# A minibinder against a LytTR family transcriptional regulator

## The starting design

The target was a LytTR family transcriptional regulator, possibly a single domain of it, and the binder had 81 residues. Every structure and binding outcome here was computed, and none was measured.

Target sequence: MQTFFFVKEQGRYVRVDFASILFIEARSNYVQIVTGSRVFMCLVSMRQIEKLLPADSFCRVHRSYIVGISSIQSFDKERIYLDDRMIPIGDRYRSALHRSVTMVRCKNGDSVLMGEEDESFVLMDDED

Starting binder: PPKPARSPAEEAAEEERAKKVLAEVRRIFNSLSPEQQAEAKRKMAQYGLDIDKAGYGQAFGLYLALEQYLDDTRDYRRLLQ

The predicted pose of the binder on its target:
Amino acid sequence: MQTFFFVKEQGRYVRVDFASILFIEARSNYVQIVTGSRVFMCLVSMRQIEKLLPADSFCRVHRSYIVGISSIQSFDKERIYLDDRMIPIGDRYRSALHRSVTMVRCKNGDSVLMGEEDESFVLMDDED
Amino acid sequence: PPKPARSPAEEAAEEERAKKVLAEVRRIFNSLSPEQQAEAKRKMAQYGLDIDKAGYGQAFGLYLALEQYLDDTRDYRRLLQ
């Protein structure tokens, strides 16, 4: 399985590594792929680009945003926090986010893991 | 403190780039033959874009669609520097 794709820019295809992608933002008729070093623009829909990305590494969190799971530093009910940015979580997308990340929950000395890897953000419930 | 995904300053800078991009897209489009213009419009319409009614919010989409058309037809004219 490839860990990158190519985006056409000024007559040539430029490599974009999936690991470098922080998030993808929908615009009027195209998307912006935001990496740590630069932004790429692609004439595709969010639905189309979502299908090109590894489902275990990216999550659609809003009608206008897809985030790289490895770039998430923390999140709450409303927002995902990257290093110096925040991204809103759409109501319809919140369940998909919770299914896509591993959350450790404290229950009488037990931990409940959503994935098979111990690499996800830990979310502690106050009452729930 | 973390900033939103798009700040007002980033929006303003993008709008200024969009103005330049739209002007360049129109310049290159107007340099095409009538047959090529019709073909390019058809490509733009595939993405819901209309160069005759475009505002700045559609500038980058038009640029991308025009670039795809020129590349498909082996017209190597450059759109942006």
């Amino acid at each position: 399985m490839q860990t990158f794709f190519f985006v056409k820019e000024q007559g040539r295809y430029v490599r974009v590594d999936f690991a470098s992608i922080l998030f993808i933002e929908a615009r009027s008729n195209y998307v912006q792929i935001v990496t740590g070093s630069r932004v790429f623009m692609c004439l595709v829909s969010m639905r189309q680009i979502e299908k090109l990305l590894p489902a275990d590494s990216f999550c659609r969190v809003h009608r206008s945003y897809i985030v790289g799971i490895s770039s998430i530093q923390s999140f709450d009910k409303e927002r995902i926090y990257l290093d110096d940015r925040m991204i809103p979580i759409g109501d319809r997308y919140r369940s998909a986010l919770h299914r896509s990340v591993t959350m450790v929950r404290c229950k009488n000395g037990d931990s409940v893991l959503m994935g098979e890897e111990d690499e996800s953000f830990v979310l502690m419930d106050d009452e729930d | 403190p973390p900033k939103p995904a798009r700040s007002p300053a980033e929006e303003a800078a993008e709008e200024e780039r969009a103005k330049k991009v739209l002007a360049e897209v129109r310049r290159i489009f107007n340099s095409l033959s009538p047959e090529q213009q019709a073909e390019a419009k058809r490509k733009m319409a595939q993405y819901g874009l209309d160069i005759d009614k475009a505002g700045y919010g559609q500038a980058f989409g038009l640029y991308l669609a025009l670039e795809q058309y020129l590349d498909d037809t082996r017209d190597y004219r450059r759109l942006l520097q």

The binder's N-terminal loop ran beside a target strand, with K3 and A5 making backbone hydrogen bonds to target M86. A5 also lay against target F23 and Y65, and R6 against target E25. From helix 1, E10 and E14 formed salt bridges with target R85 and R27.

Binder Y47 and L49 met the target's N29 loop. On helix 3, F60 and L64 covered target Y30 and M41, with L64 also reaching C42 and L43. Further along, binder E67 hydrogen-bonded to the backbone of target Q10 and G11, and binder D71 paired with target K8.

## Helix 3 and the flanking contacts

The binder with Y47S and L64A was predicted to underperform the current lead, the starting design, by a wide margin. It could not be placed reliably on the target. Both changes shrank side chains that had rested on target L43, probably leaving nonpolar surface uncovered.

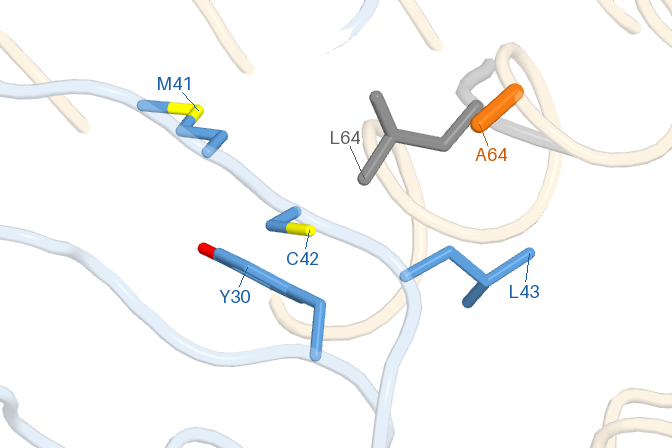
L64A beside target Y30, M41, C42 and L43, with the old side chain gray, the new one orange and target residues blue. Only one of the repeated predictions is pictured each time, with dashes for its possible hydrogen bonds; the text goes by what most predictions agree on, which may be fewer bonds.

For the L64Q and D71N mutant, predicted affinity fell sharply, and its position was uncertain. Glutamine brought a polar amide to the site facing target Y30 and M41, while asparagine removed the charge that had paired with target K8. Either could have contributed.

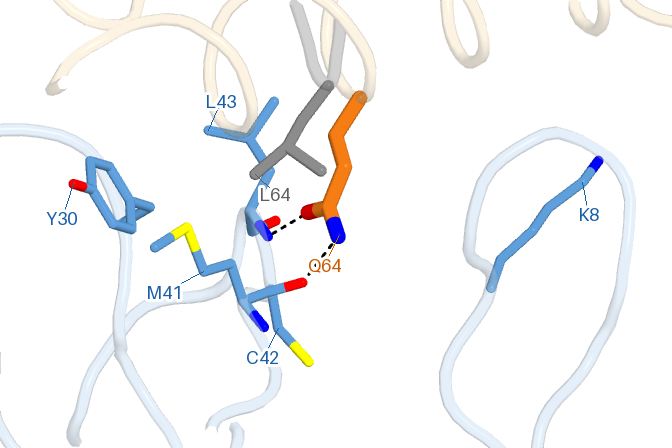
L64Q with target K8, Y30, M41, C42 and L43.

The D71E change was neutral for predicted binding, and the starting design stayed the lead. The longer glutamate still formed the salt bridge with target K8, suggesting that this site had room for either acid.

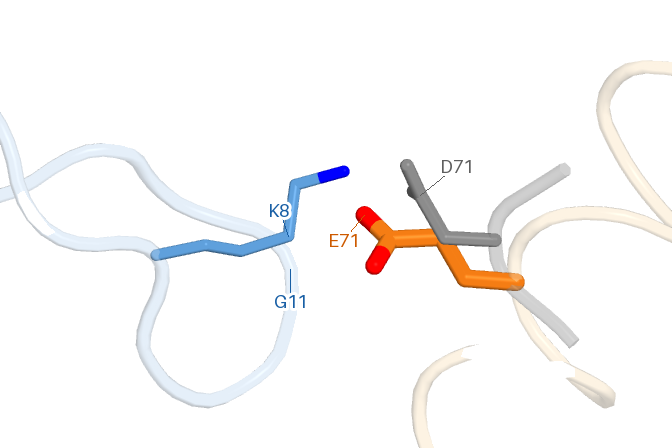
D71E near target K8 and G11.

Together, E14D, G61P and E67Q weakened predicted binding, and no dependable complex emerged. Binder G61 had sat just within reach of target Y30 and L43, and a proline there may have distorted helix 3. The other changes shortened the acid facing target R27 and neutralized the one beside target Q10, so the cause stayed open.

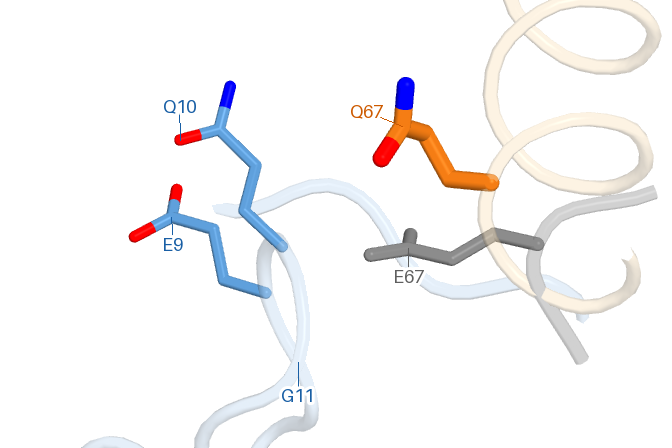
E67Q alongside target E9, Q10 and G11.

With P2E, P4M and Y47F, the complex was predicted to form about as readily, and the changes were not kept. Binder F47 retained the tyrosine's contact with target L43 and its backbone hydrogen bond to target N29, so the hydroxyl appeared dispensable. Binder E2 and M4 only grazed target R79 and M86, respectively.

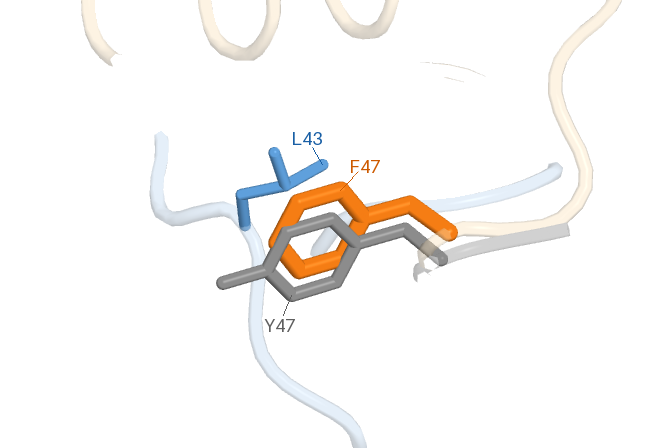
Y47F next to target L43.

The binder carrying E14V, D71E and L80T underperformed the current lead in the prediction and had no clear placement. D71E had been harmless alone, and binder L80 had only skimmed target Q10. The likeliest cause was therefore valine's inability to form a salt bridge with target R27, though that change was not isolated.

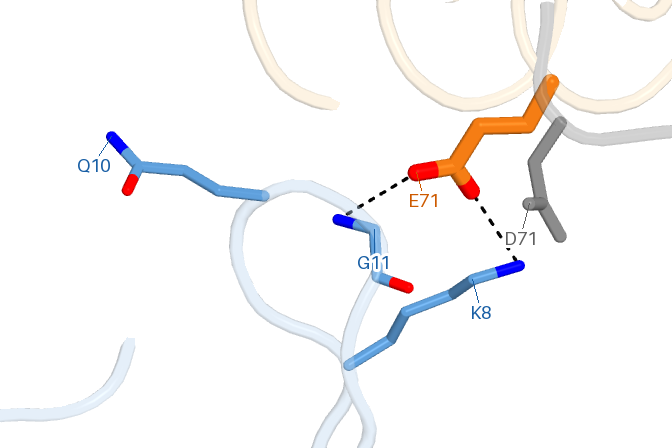
D71E with target K8, Q10 and G11.

## The middle and end of helix 3

For the L64T mutant, computed affinity dropped steeply, and the binding mode became uncertain. This single change showed how much rested on the leucine. Threonine, being shorter, partly polar and less suited to a helix, probably could not cover target Y30, M41, C42 and L43 as leucine had.

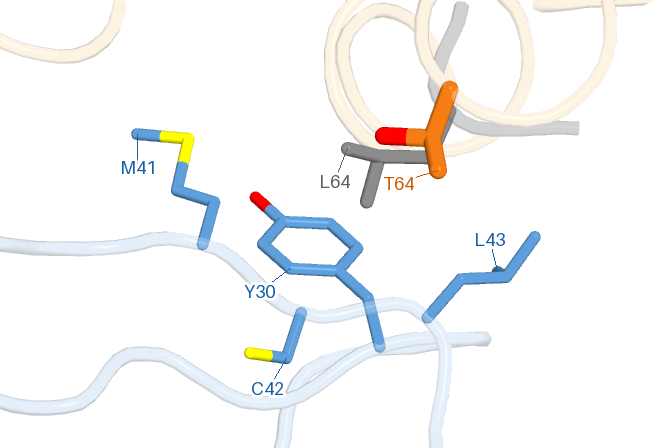
L64T facing target Y30, M41, C42 and L43.

The E67Q and R78K changes were together neutral for modelled binding and were not adopted. Binder Q67 lost the glutamate's hydrogen bonds to the backbone of target Q10 and G11, keeping only a faint contact with Q10. Binder K78 lost the arginine's marginal contact with the same loop. These interactions apparently added little.

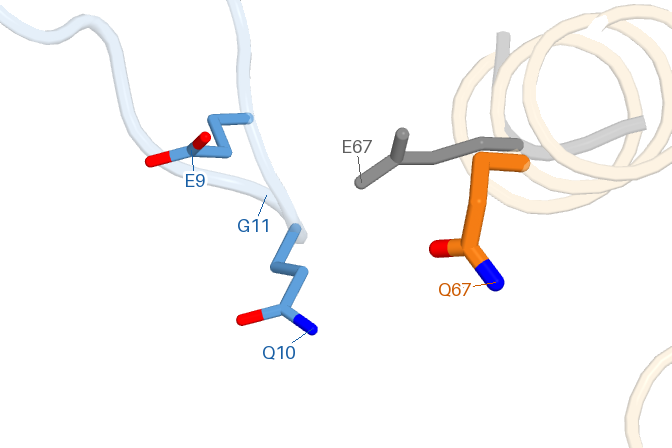
E67Q near target E9, Q10 and G11.

L64E greatly weakened predicted binding, leaving no trustworthy model of the complex. Burying a carboxylate against target Y30, M41 and L43 would strip away its water with little in return. Like alanine, glutamine and threonine, glutamate lacked the nonpolar bulk that this patch seemed to need.

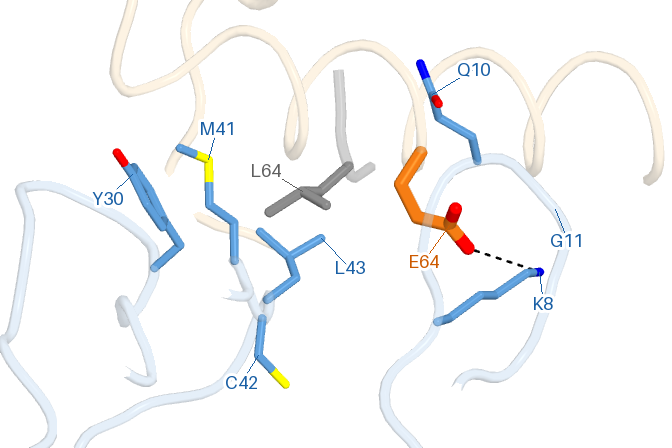
L64E among target K8, Q10, G11, Y30, M41, C42 and L43.

Upon G61L and E67R, the complex was predicted to form far less readily, and its geometry was unresolved. Leucine may have been too large for the space between the binder's glycine and target Y30 and L43. Arginine also reversed the charge beside target Q10 and G11, and the two effects could not be separated.

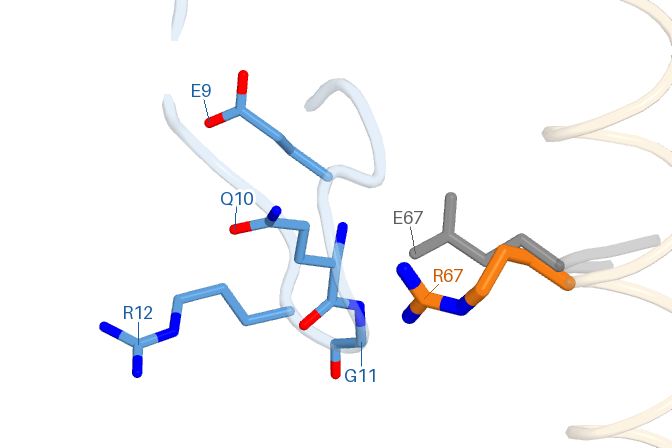
E67R with target E9, Q10, G11 and R12, with the mutant laid onto the earlier design's pose.

The binder with K3P, F60L and E67R was expected to bind less well than the current lead and could not be positioned with confidence. Proline has no backbone NH to donate, which may have disturbed the pairing with target M86. Leucine offered target Y30 and M41 less surface than phenylalanine had, and the charge reversal at binder position 67 was a further suspect.

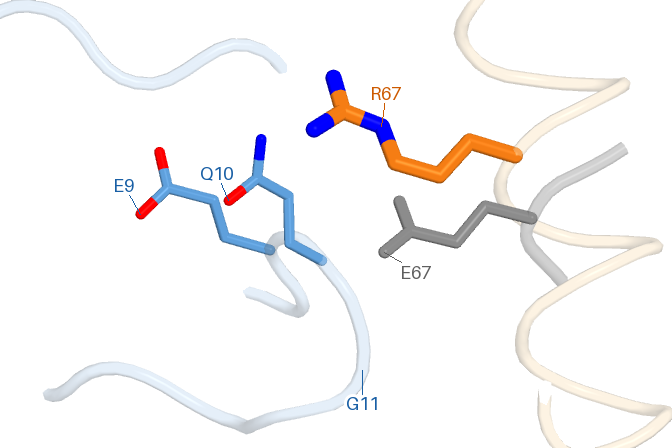
E67R beside target E9, Q10 and G11.

For the R78T and Q81Y mutant, predicted affinity stayed level, so the lead was unchanged. Both original side chains had only brushed the target's Q10 loop, and neither replacement made a lasting contact. The binder's C-terminal end seemed peripheral.

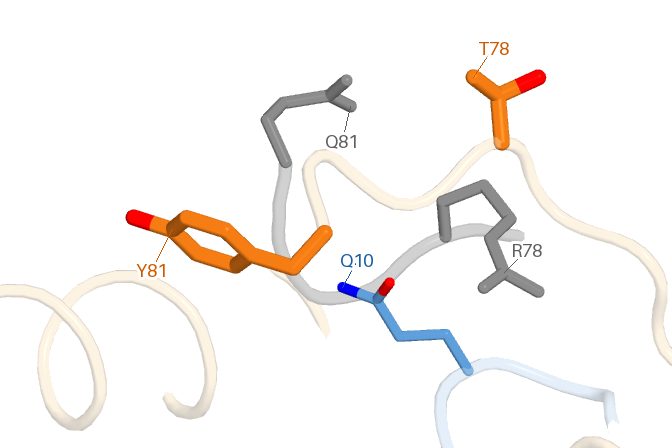
R78T and Q81Y near target Q10, with the old binder laid onto the new pose.

The R6M and L64A changes badly hurt predicted binding, and no reliable placement was found. Methionine removed a positive charge that had sat near both target E25 and R27, with unknown effect. The smaller side chain over target Y30 and M41 was the likelier cause, since every replacement of binder L64 had come with a large loss.

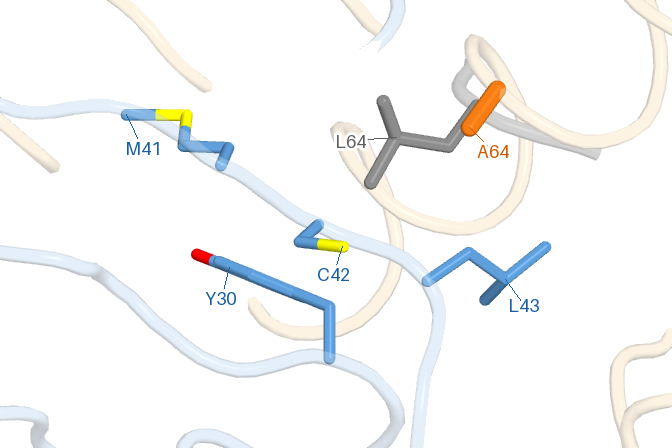
L64A opposite target Y30, M41, C42 and L43.

## The N-terminal loop and the interface edges

P4V and A5V together strengthened predicted binding, and this mutant became the current lead. Binder V5 kept the alanine's backbone hydrogen bonds to target R85 and M86 and its contacts with target F23 and Y65, and it also reached target I87. Binder V4 touched the target as lightly as the proline had, while binder E67 no longer rested against target Q10.

Valine favors an extended backbone, so either change may have steadied the strand pairing. Fuller coverage of the nonpolar surface by V5 was also plausible.

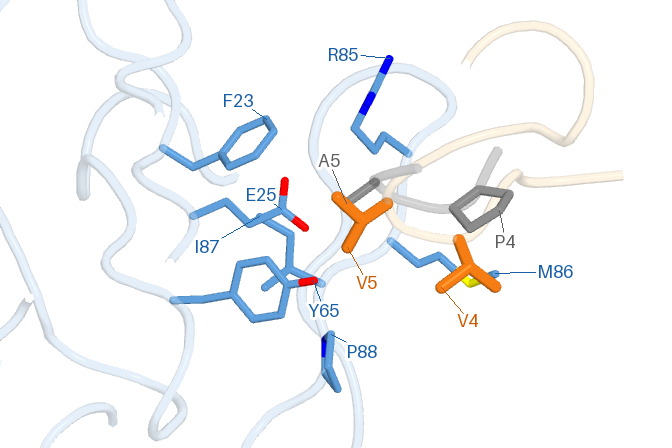
A5V and P4V along target F23, E25, Y65, R85, M86, I87 and P88.

With E14D and R78K, the complex was predicted to form less readily than with the new lead. Binder D14 still made the salt bridge to target R27, and position 78 had no stable contact before or after, so the contacts did not explain the loss. Because R78K had appeared in a neutral mutant, the shorter acid was the more likely cause.

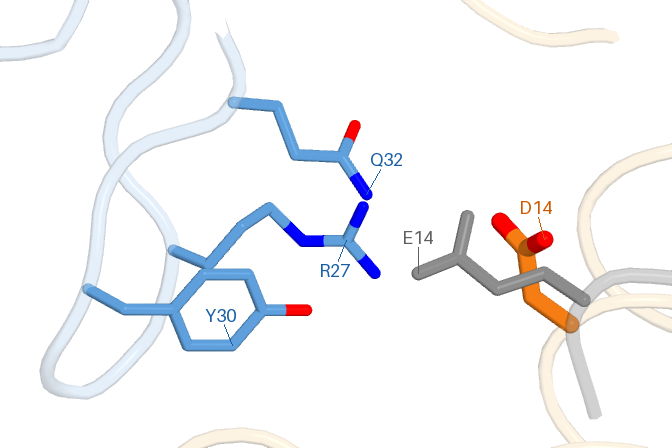
E14D with target R27, Y30 and Q32.

The binder with A65I and L79N fell short of the current lead in predicted binding. Binder I65 pressed against target L43, which the alanine had scarcely reached, and position 79 stayed clear of the target. However, binder E67 lost its hydrogen bond to target G11, and binder D71 lost its salt bridge with target K8. Either the branched isoleucine or the helix-disfavoring asparagine may have shifted helix 3.

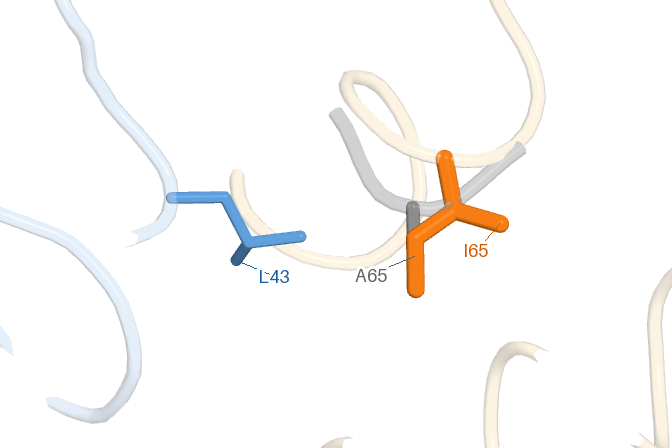
A65I next to target L43.

For the R6E, D71N and L79F mutant, predicted affinity fell heavily, with no dependable binding mode. In the current lead, binder R6 formed a salt bridge with target E25, so glutamate would have set like charges together there, despite the nearby target R27. D71N also gave up the charge pairing with target K8, while L79F altered a position without steady target contact. The lost charge pairs were plausible causes, though neither was tested alone.

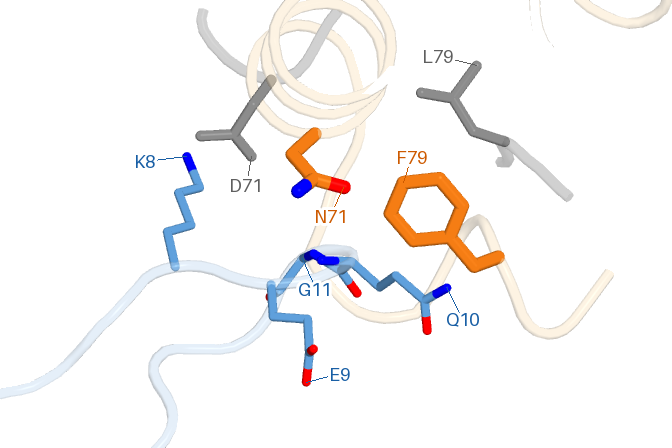
D71N and L79F with target K8, E9, Q10 and G11.

The K3Y change helped predicted binding and was carried forward. Binder Y3 kept the backbone hydrogen bond to target M86 and added one to target D84. Binder P2 settled against target R85, although V5 lost touch with target I87. The new bond involved only backbone atoms, so tyrosine may have worked by favoring an extended conformation.

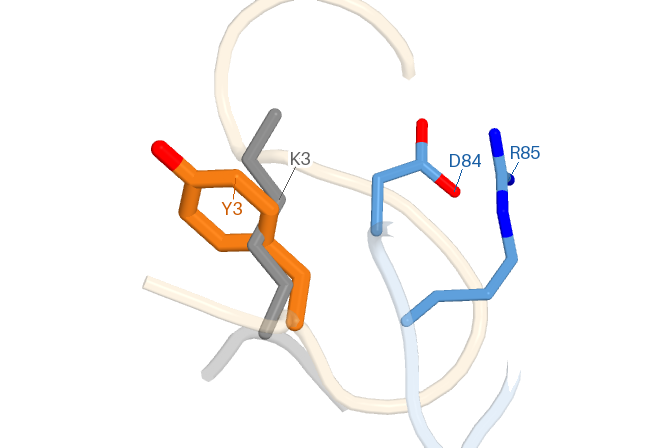
K3Y beside target D84 and R85.

The combination of P2I, L49S and A65M strengthened predicted binding and gave a new lead. Binder I2 lay against target M86 as well as R85, and S49 replaced leucine's nonpolar contact with a hydrogen bond to target N29. Binder M65 reached both target N29 and L43, perhaps because a flexible, unbranched chain fitted this edge well.

Nearby, binder G57 and Q58 gained backbone hydrogen bonds to target S28 and N29, respectively, while binder Y47 lost its own to N29. The target loop appeared more closely held, but no single change could be credited.

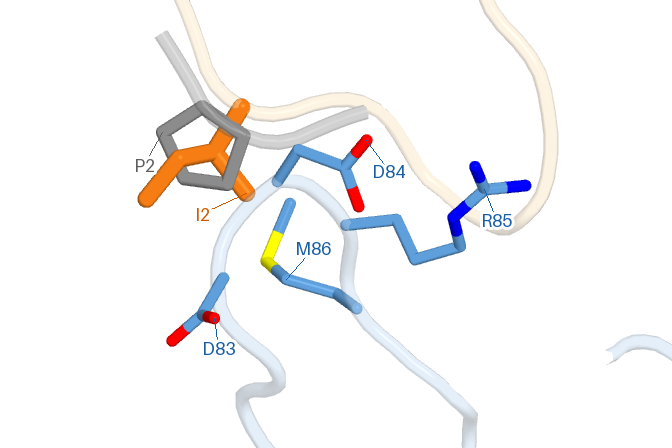
P2I alongside target D83, D84, R85 and M86.

## The resulting complex

That last mutant was the best overall, carrying P2I, K3Y, P4V, A5V, L49S and A65M. It was predicted to bind far better than the starting design, with a confidently modelled interface. In this model, binder E14 also hydrogen-bonded to target Q32, while the bond from binder Y3 to target D84 was no longer evident.

Final binder: PIYVVRSPAEEAAEEERAKKVLAEVRRIFNSLSPEQQAEAKRKMAQYGSDIDKAGYGQAFGLYLMLEQYLDDTRDYRRLLQ

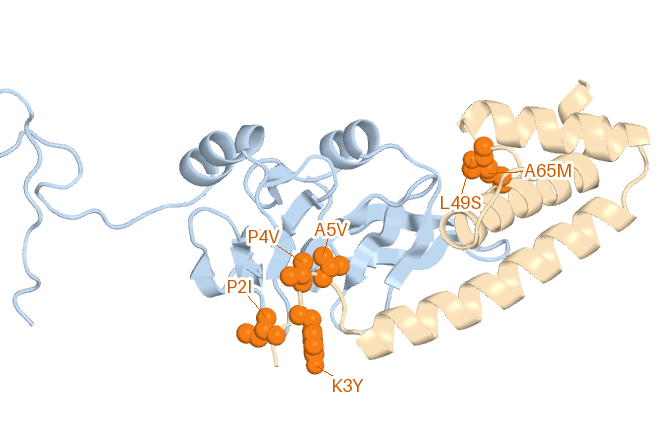
The whole final complex, with the target pale blue, the binder pale orange and side chains that differ from the start as orange spheres.

## What the target wanted

Most clearly, the predictions favored leucine at binder position 64, covering target Y30, M41, C42 and L43. Smaller, polar and charged replacements all accompanied large losses. Around it, the best design kept F60, an aromatic ring at position 47 and G61, where proline and leucine appeared only in poorer mutants.

Along target R85 and M86, the predictions favored an extended binder segment with free backbone hydrogen-bonding groups. Isoleucine, tyrosine and two valines served at positions 2 to 5, with V5 facing target F23 and Y65. Near target N29, they favored binder S49 and M65, introduced together with I2, whereas a mutant containing I65 did worse.

At the rim, they favored keeping complementary charges: binder R6 for target E25, E10 for target R85, glutamate at 14 for target R27, and either acid at 71 for target K8. Mutants that broke these pairs fared worse, although they always carried other changes and binder E10 was never varied. Binder position 67 tolerated glutamine, while arginine there appeared only in poorer mutants, and changes at positions 78 and 81 offered no predicted gain.